Client: The target is the tail terminator, with this sequence: MTAPTVARVLDALAQHLHDQDVATFQPDGVYPATVTRPAVYFGQLHDKPDTAVSINHYWTDPDTFTTVGSPLMRIQLRWRGDLDPRTVHTLADHAFERLHTQTPGPWPGGLRPQWVQRILVAPIEPDSNGRWMRCDSYEIRLNPGAETP

The starting minibinder is: QKDLTREEFIKELEKDFQDMARKEGVTLTEEQLKSLGRKMYKAMYQGGIDEVMADFYEAVEEAKRKQ

Modelled complex:
């Protein structure tokens, strides 16, 4: 049993946000110009749709637990809302309500978070088109767990 | 949920880099932490986090060579 890859963790988190009605995740990254839930991207946000979130891993604790250990990762959720600053707060807080917990349920792909904690909340700032942005950082510790084949 | 000014939040980012550096086994200088905090703040809105983290790891490796 080996620690999950960053790519697998990012995919699982994106699908989890989708399953919790926080965001819309399409594995091919293609979305209509208008969405009812924020579109999920990895790395860079695209210009459309307006409401979106990018998921970015930035650090894994080098105090590595071996193949049976509990990886600890830090990930940013960068939210973009619309011209109303309340929108981006609502989007980011909705994710907080679904993610910040000491007893999370299982995530897609057989991942088992031990706990998920929001550790930073950035102040909002508008982008060049006046759409409000907010970036929250999360720390995720994964349970050691068996992978299915 | 705490309302932070831009400068207060950048200080929180500096503390996060300090914590990550300590877990990497090194201590970064105040100037390195200030530079990383400002770069991360910009990246949180504009993207480019991979470049900030590359700078962080470069600073960590340099610090390890001096220990």

Consultant: All the structures and binding outcomes here are computed predictions, not measurements.

Client: The first variant is K23S/E24P/M53A. Binder K23 lies against target W59 near R74, E24 contacts target W59 and P62, and M53 covers target Y58 and W59. What happens?

Consultant: Computed binding goes down sharply. S23 hydrogen-bonds to target D61, but all three positions lose W59. Uncovering that ring probably costs binding, and proline may strain helix 1.

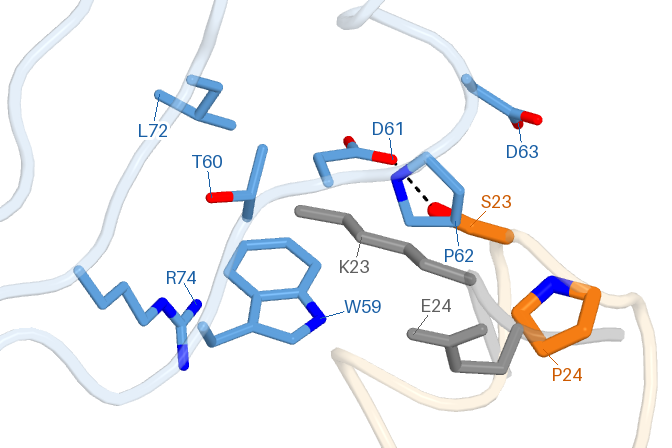
K23S/E24P near target W59, D61 and P62, with old side chains gray, new ones orange and target residues blue. Each close-up shows one of several predicted models, with close polar atoms joined by dashes; the text counts only contacts that most of the models share.

Client: Back on the starting design, what about F9D/E24N/M44L? F9 spans target L120 through P123, E24 bonds to target W59, and M44 meets target Q76, R78, A122 and C135.

Consultant: This is a predicted loss, with a different pose. D9 and N24 hold no lasting contacts, while L44 moves to target Y58 and L120. Aspartate likely suits the nonpolar patch poorly.

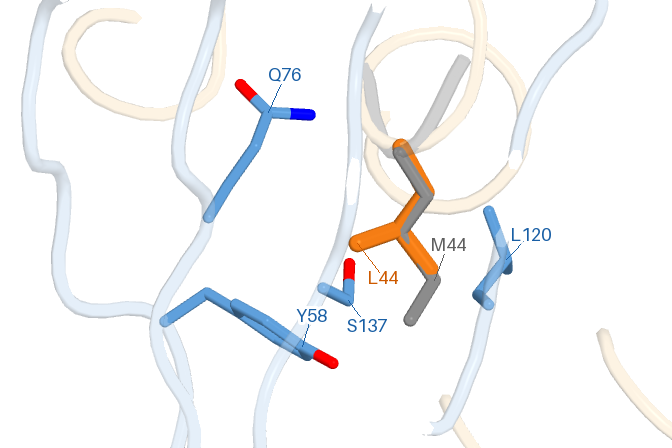
M44L near target Y58, Q76 and L120, with the old binder laid onto the new pose.

Client: And L4K/L13F/Y57N? The old residues only graze the target: L4 at P123, L13 at L120, and Y57 around W59.

Consultant: It is predicted to destabilize the complex greatly. F13 settles against target L120, but binder D16, A43 and M44 each lose a contact. The changes may disturb how the helices sit together.

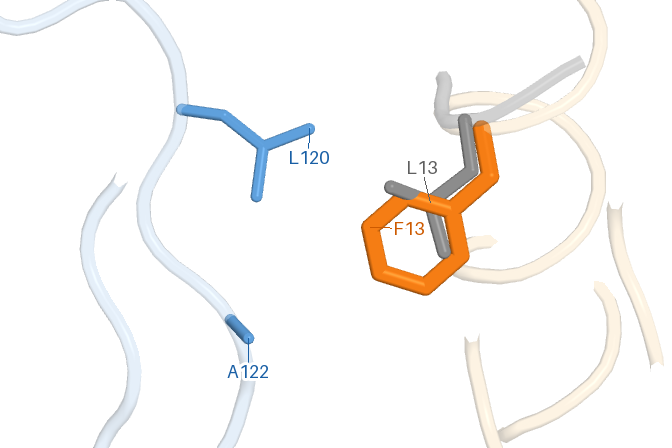
L13F beside target L120 and A122.

Client: Q1Y/R6N/E24F replaces Q1, which contacts target V121 and R134, R6, which brushes target E125, and E24, bonded to target W59. How does it fare?

Consultant: It is a poorer predicted binder. F24 rests on target P62 and binder K23 gains a salt bridge to target D61, but the bonds to target R134, W59 and R74 disappear, perhaps outweighing that.

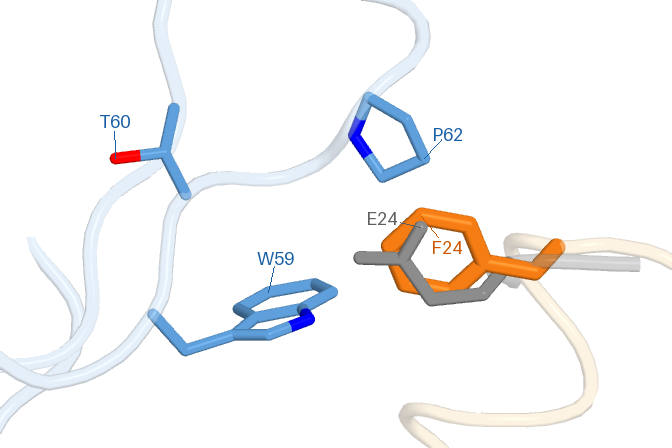
E24F beside target W59 and P62.

Client: Q1N/E24Y/F56W changes the same Q1 and E24, plus F56, which skims target W59. What is the result?

Consultant: Computed binding goes up, making this the best design so far. W56 lies against target W59, Y24 rests on target P62, and binder K23 pairs with target D61, while N1 has no steady partner. The previous variant has similar contacts at P62 and D61, so the broader tryptophan ring is a plausible contributor, though it is not isolated.

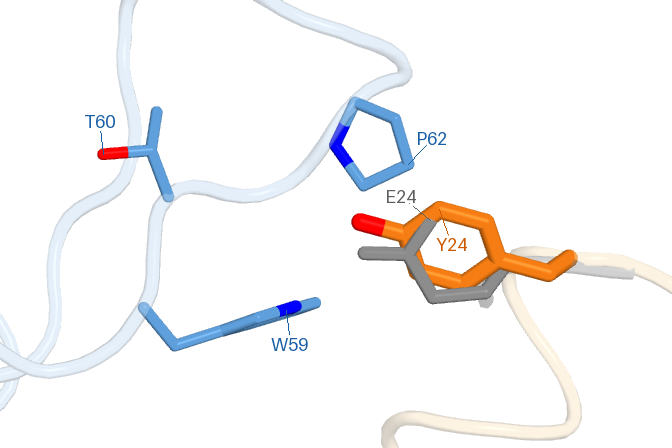
E24Y beside target W59 and P62.

Client: Building on that, what does E12N/L13E/M20N do? E12 and L13 lightly touch target L120, and M20 sits against target W59 and R74.

Consultant: It brings a large predicted loss, and the binder cannot be placed reliably. Making two hydrophobic residues polar may undermine the packing of helix 1.

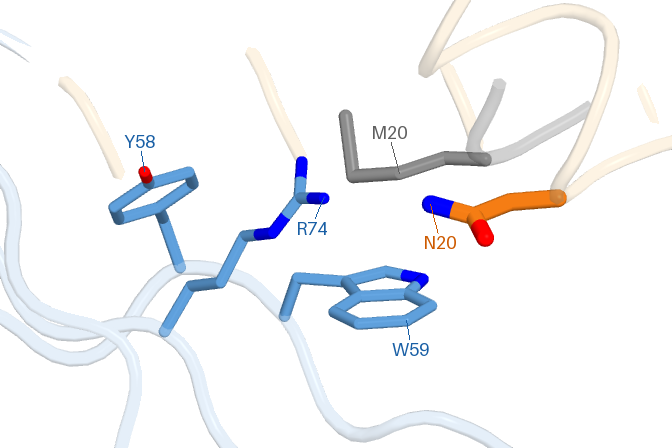
M20N with target Y58, W59 and R74.

Client: What about K23N/M40R/I49Y? K23 forms salt bridges with target D61 and D63. I49 lies against target Y58 and Q76, which M40 just reaches.

Consultant: Computed binding falls steeply, leaving no trustworthy pose. Asparagine cannot supply the charge pairing, and arginine and tyrosine may crowd the area around target Y58.

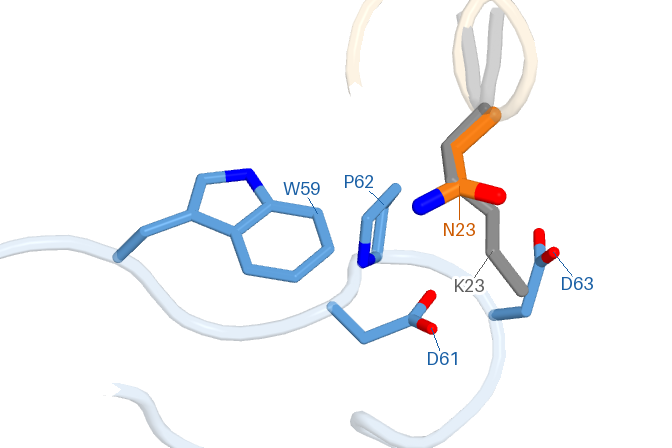
K23N laid onto the earlier design's pose, near target W59, D61 and D63.

Client: In K2R/D3M/M44T, K2 and D3 have no steady target partners, while M44 contacts target Q76, R78 and C135. What is predicted?

Consultant: It is predicted to stabilize the complex and becomes the best design so far. M3 nestles among target H89, V121, P123 and R134, and binder N1 now hydrogen-bonds to target R118 and I119. T44 bonds to target Q76 while keeping R78 and C135, and R2 only brushes target V121. The anchored N-terminal loop and the threonine's new hydrogen bond could both help.

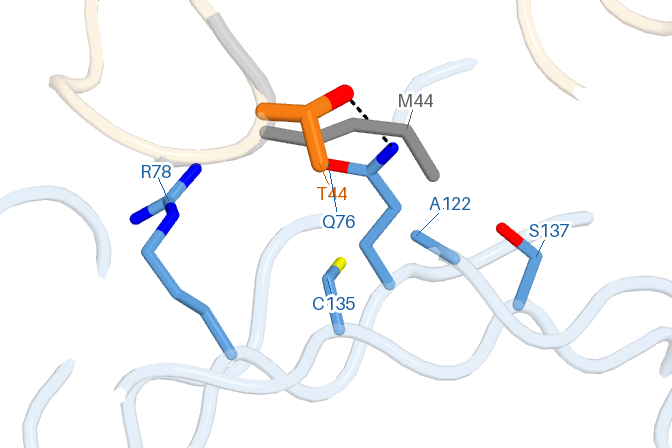
M44T among target Q76, R78 and C135.

Client: From that design, N1Q/M3Y/D16E alters those N1 and M3 anchors, along with D16, which pairs with target R74. Does it matter?

Consultant: Computed binding is essentially unchanged. Q1 loses the hydrogen bonds and Y3 keeps only target H89 and V121, but E16 retains the salt bridge and also reaches target Y58. Gains and losses may cancel. These changes are not carried forward.

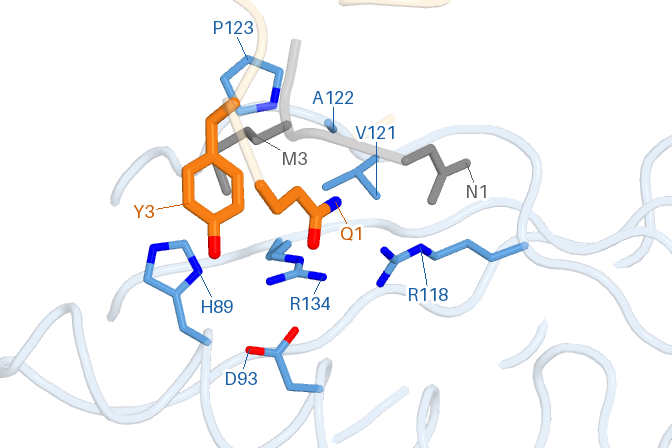
N1Q/M3Y near target H89, R118 and V121.

Client: And M3Y/K23H/Y45I? M3 sits by target H89, K23 pairs with target D61, and Y45 lies on target E125 while bonding to the backbone of P123.

Consultant: This is a much poorer predicted binder. I45 loses the backbone bond, and H23 trades the salt bridge for a hydrogen bond. Since M3Y is tolerated in the previous variant, suspicion falls on the other two changes.

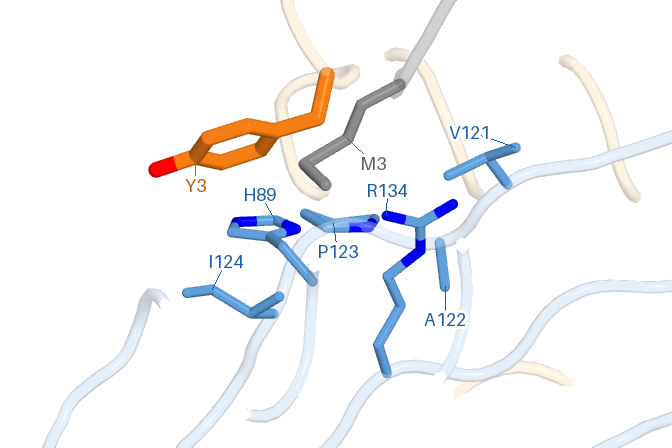
M3Y near target H89, V121 and P123.

Client: Y24E/Y45S/W56F restores two starting residues and changes Y45 again. Y24 currently touches target P62, and W56 target W59. What follows?

Consultant: A large predicted loss follows. E24 regains its bond to target W59, but F56 hardly reaches that ring, and S45 makes no bond to target P123. Serine has a hydroxyl, but probably lacks the reach to stand in for tyrosine.

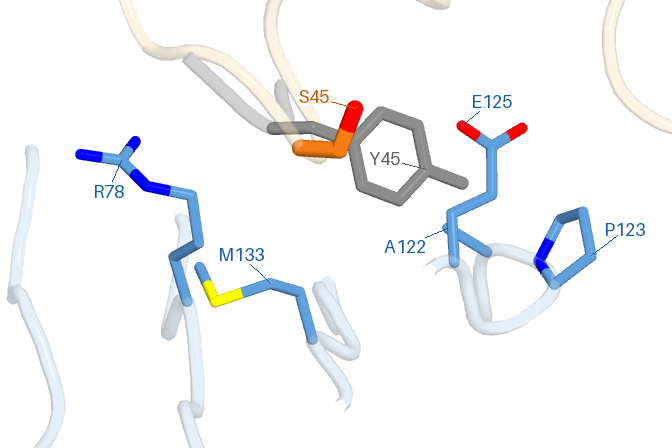
Y45S near target P123, E125 and M133.

Client: What of R6H/Y41K/I49L? R6 forms a salt bridge and Y41 a hydrogen bond with target E125, while I49 contacts target N56 and Q76.

Consultant: Predicted binding holds level, so the best design so far stays. K41 now supplies the salt bridge and H6 the hydrogen bond, with L49 against target Y58 and Q76. The two partners of target E125 seem able to swap roles.

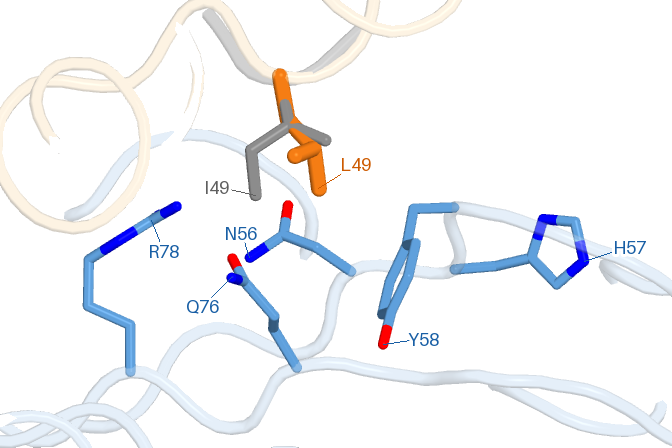
I49L among target N56, Y58 and Q76.

Client: N1L/M40L/Y45L puts in three leucines. N1 bonds to target R118 and I119, M40 rests on target Y58, and Y45 bonds to target P123. How does that go?

Consultant: It is predicted to destabilize the complex severely, and no dependable pose emerges. Leucine side chains cannot form hydrogen bonds, so two polar anchors probably go at once.

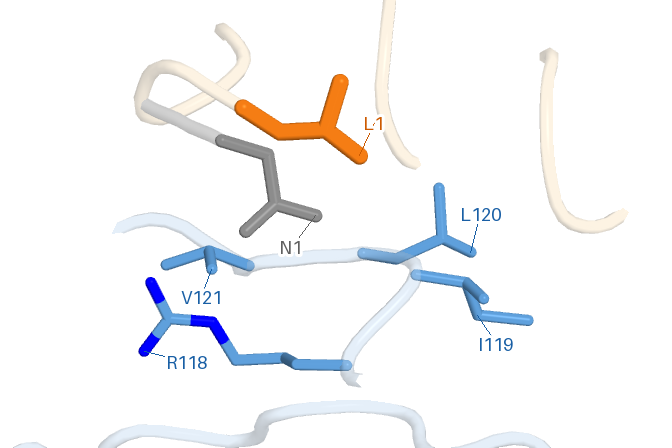
N1L with target R118 and I119.

Client: How about M3L/F9L/Y57R? M3 contacts target H89, V121, P123 and R134, F9 covers target L120, A122 and P123, and Y57 grazes target W59.

Consultant: Computed binding goes down. L9 keeps the same partners, but L3 misses target P123 and R134, and R57 has no lasting contact. Leucine may fill the two sites less completely.

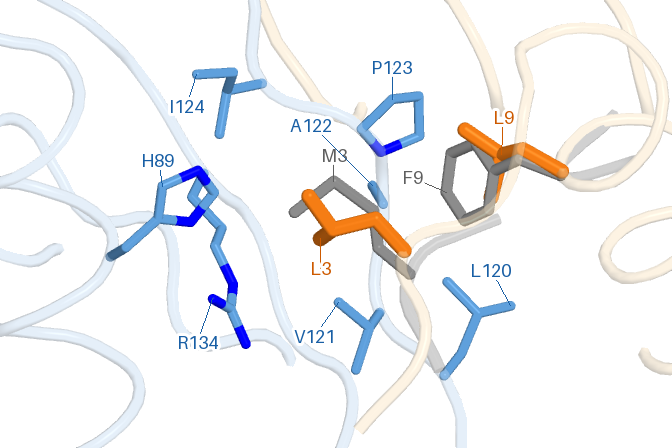
M3L/F9L near target H89, L120, V121 and P123.

Client: And E12M/M40I/Y57I? E12 lies along target L120, M40 meets target Y58, and Y57 has that faint contact with target W59.

Consultant: The predicted loss is large. M12 stays on target L120, but I40 and I57 make no steady contact, and binder T44 loses its bond to target Q76. These modest differences hardly explain the size. Branched isoleucines may unsettle the helices.

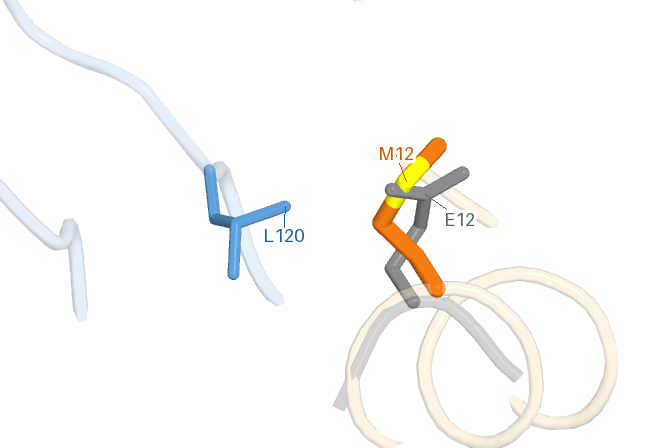
E12M beside target L120.

Client: In R6F/K23I/W56F, the old residues are R6, paired with target E125, K23, paired with target D61, and W56, against target W59. What happens?

Consultant: Predicted binding drops heavily, and the pose is too uncertain to read. A likely cause is removing two positive charges that face acidic target residues while also shrinking the ring beside target W59.

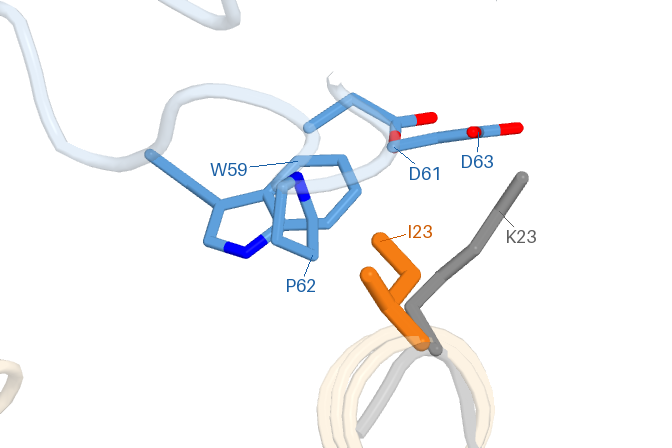
K23I laid onto the earlier design's pose, near target W59, D61 and P62.

Client: What about M3Y/T44R/Y45S? M3 occupies the site by target H89, T44 bonds to target Q76 and R78, and Y45 to target P123.

Consultant: It makes a far poorer predicted binder, with no reliable placement. Arginine may be repelled by target R78, though Y45S also appears in an earlier large loss and could account for much of this one.

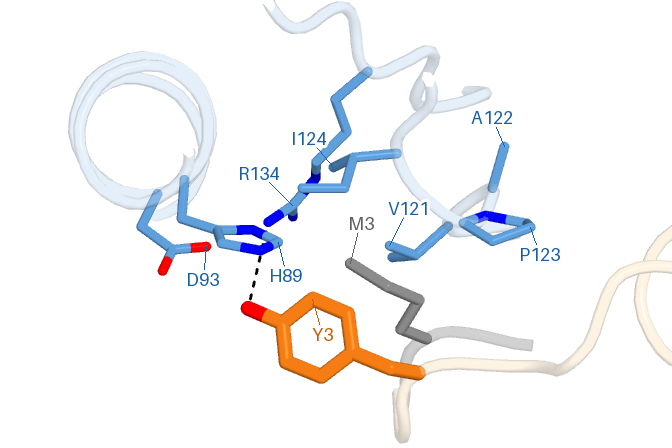
M3Y with target H89, V121 and R134.

Client: M3H/Y45N/G47Y changes the same M3 and Y45, plus G47, a loop residue just touching target R78. What is the outcome?

Consultant: Computed binding goes down a long way, and the pose shifts. H3 keeps only target V121, while N45 and Y47 find no steady partners. Binder R2 gains backbone bonds to target I119 and V121, apparently too little to compensate. The loop may also need glycine's flexibility.

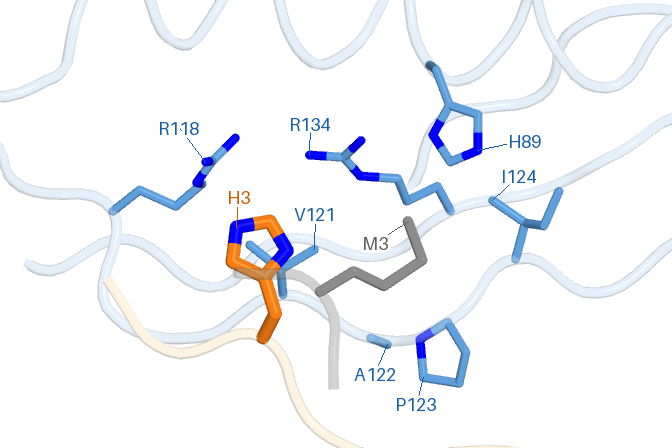
M3H near target H89, V121 and P123.

Client: And F9M/Y41F/M53F? F9 covers target L120, A122 and P123, Y41 hydrogen-bonds to target E125, and M53 lies on target Y58.

Consultant: This is predicted to destabilize the complex strongly. M9 keeps its partners and F53 adds target W59, but F41 lacks the hydroxyl for its bond, and binder M3 slips off target H89 and R134. The added aromatic contact seems not to repay those losses.

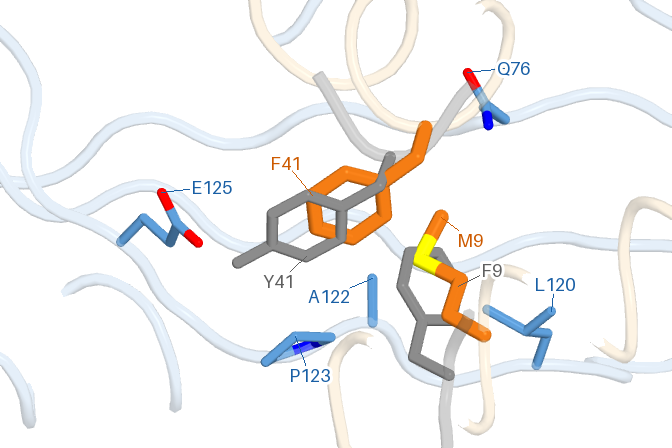
F9M/Y41F near target L120, P123 and E125.

Client: Which design is best overall?

Consultant: The one carrying Q1N/E24Y/F56W and K2R/D3M/M44T. It is a better predicted binder than the start, with a confidently modelled interface. Its sequence is: NRMLTREEFIKELEKDFQDMARKYGVTLTEEQLKSLGRKMYKATYQGGIDEVMADWYEAVEEAKRKQ

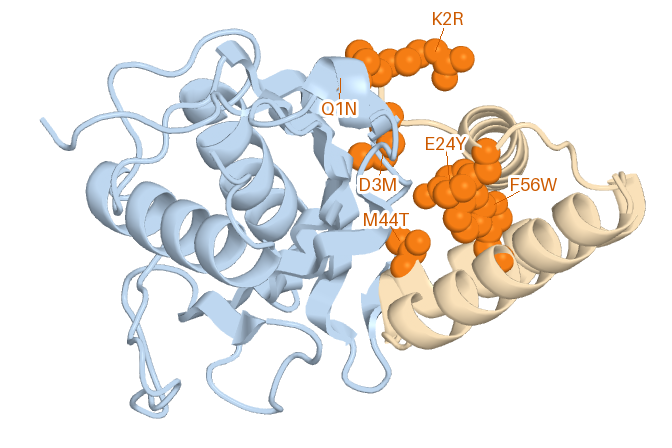
The final complex, with the target pale blue, the binder pale orange and side chains that differ from the start as orange spheres.

Client: So what does this target want from a binder?

Consultant: The changes come in threes, so individual roles are inferred. Along the target's stretch from R118 to E125, the predictions favor hydrophobic cover from binder M3 and F9, with hydrogen bonds from N1 and Y45. Tyrosine at 45 has the most consistent support, as every variant replacing it is a large predicted loss. Target E125 is well served by a positive charge and a hydrogen-bond donor at binder positions 6 and 41, in either order.

Around target Y58 and W59, the predictions favor binder W56 with methionines at 20, 40 and 53. Nearby, they favor lysine at 23 for target D61, tyrosine at 24 for target P62, and an acidic residue at 16 for target R74. Target Q76 accommodates a small polar threonine at 44 and either isoleucine or leucine at 49.

They disfavor removing the charge at binder position 23, shrinking the rings at 9, 45 or 56, and making the hydrophobic residues of helix 1 polar. Even binder Y57, which scarcely meets the target, is best kept, since each variant replacing it lowers computed binding.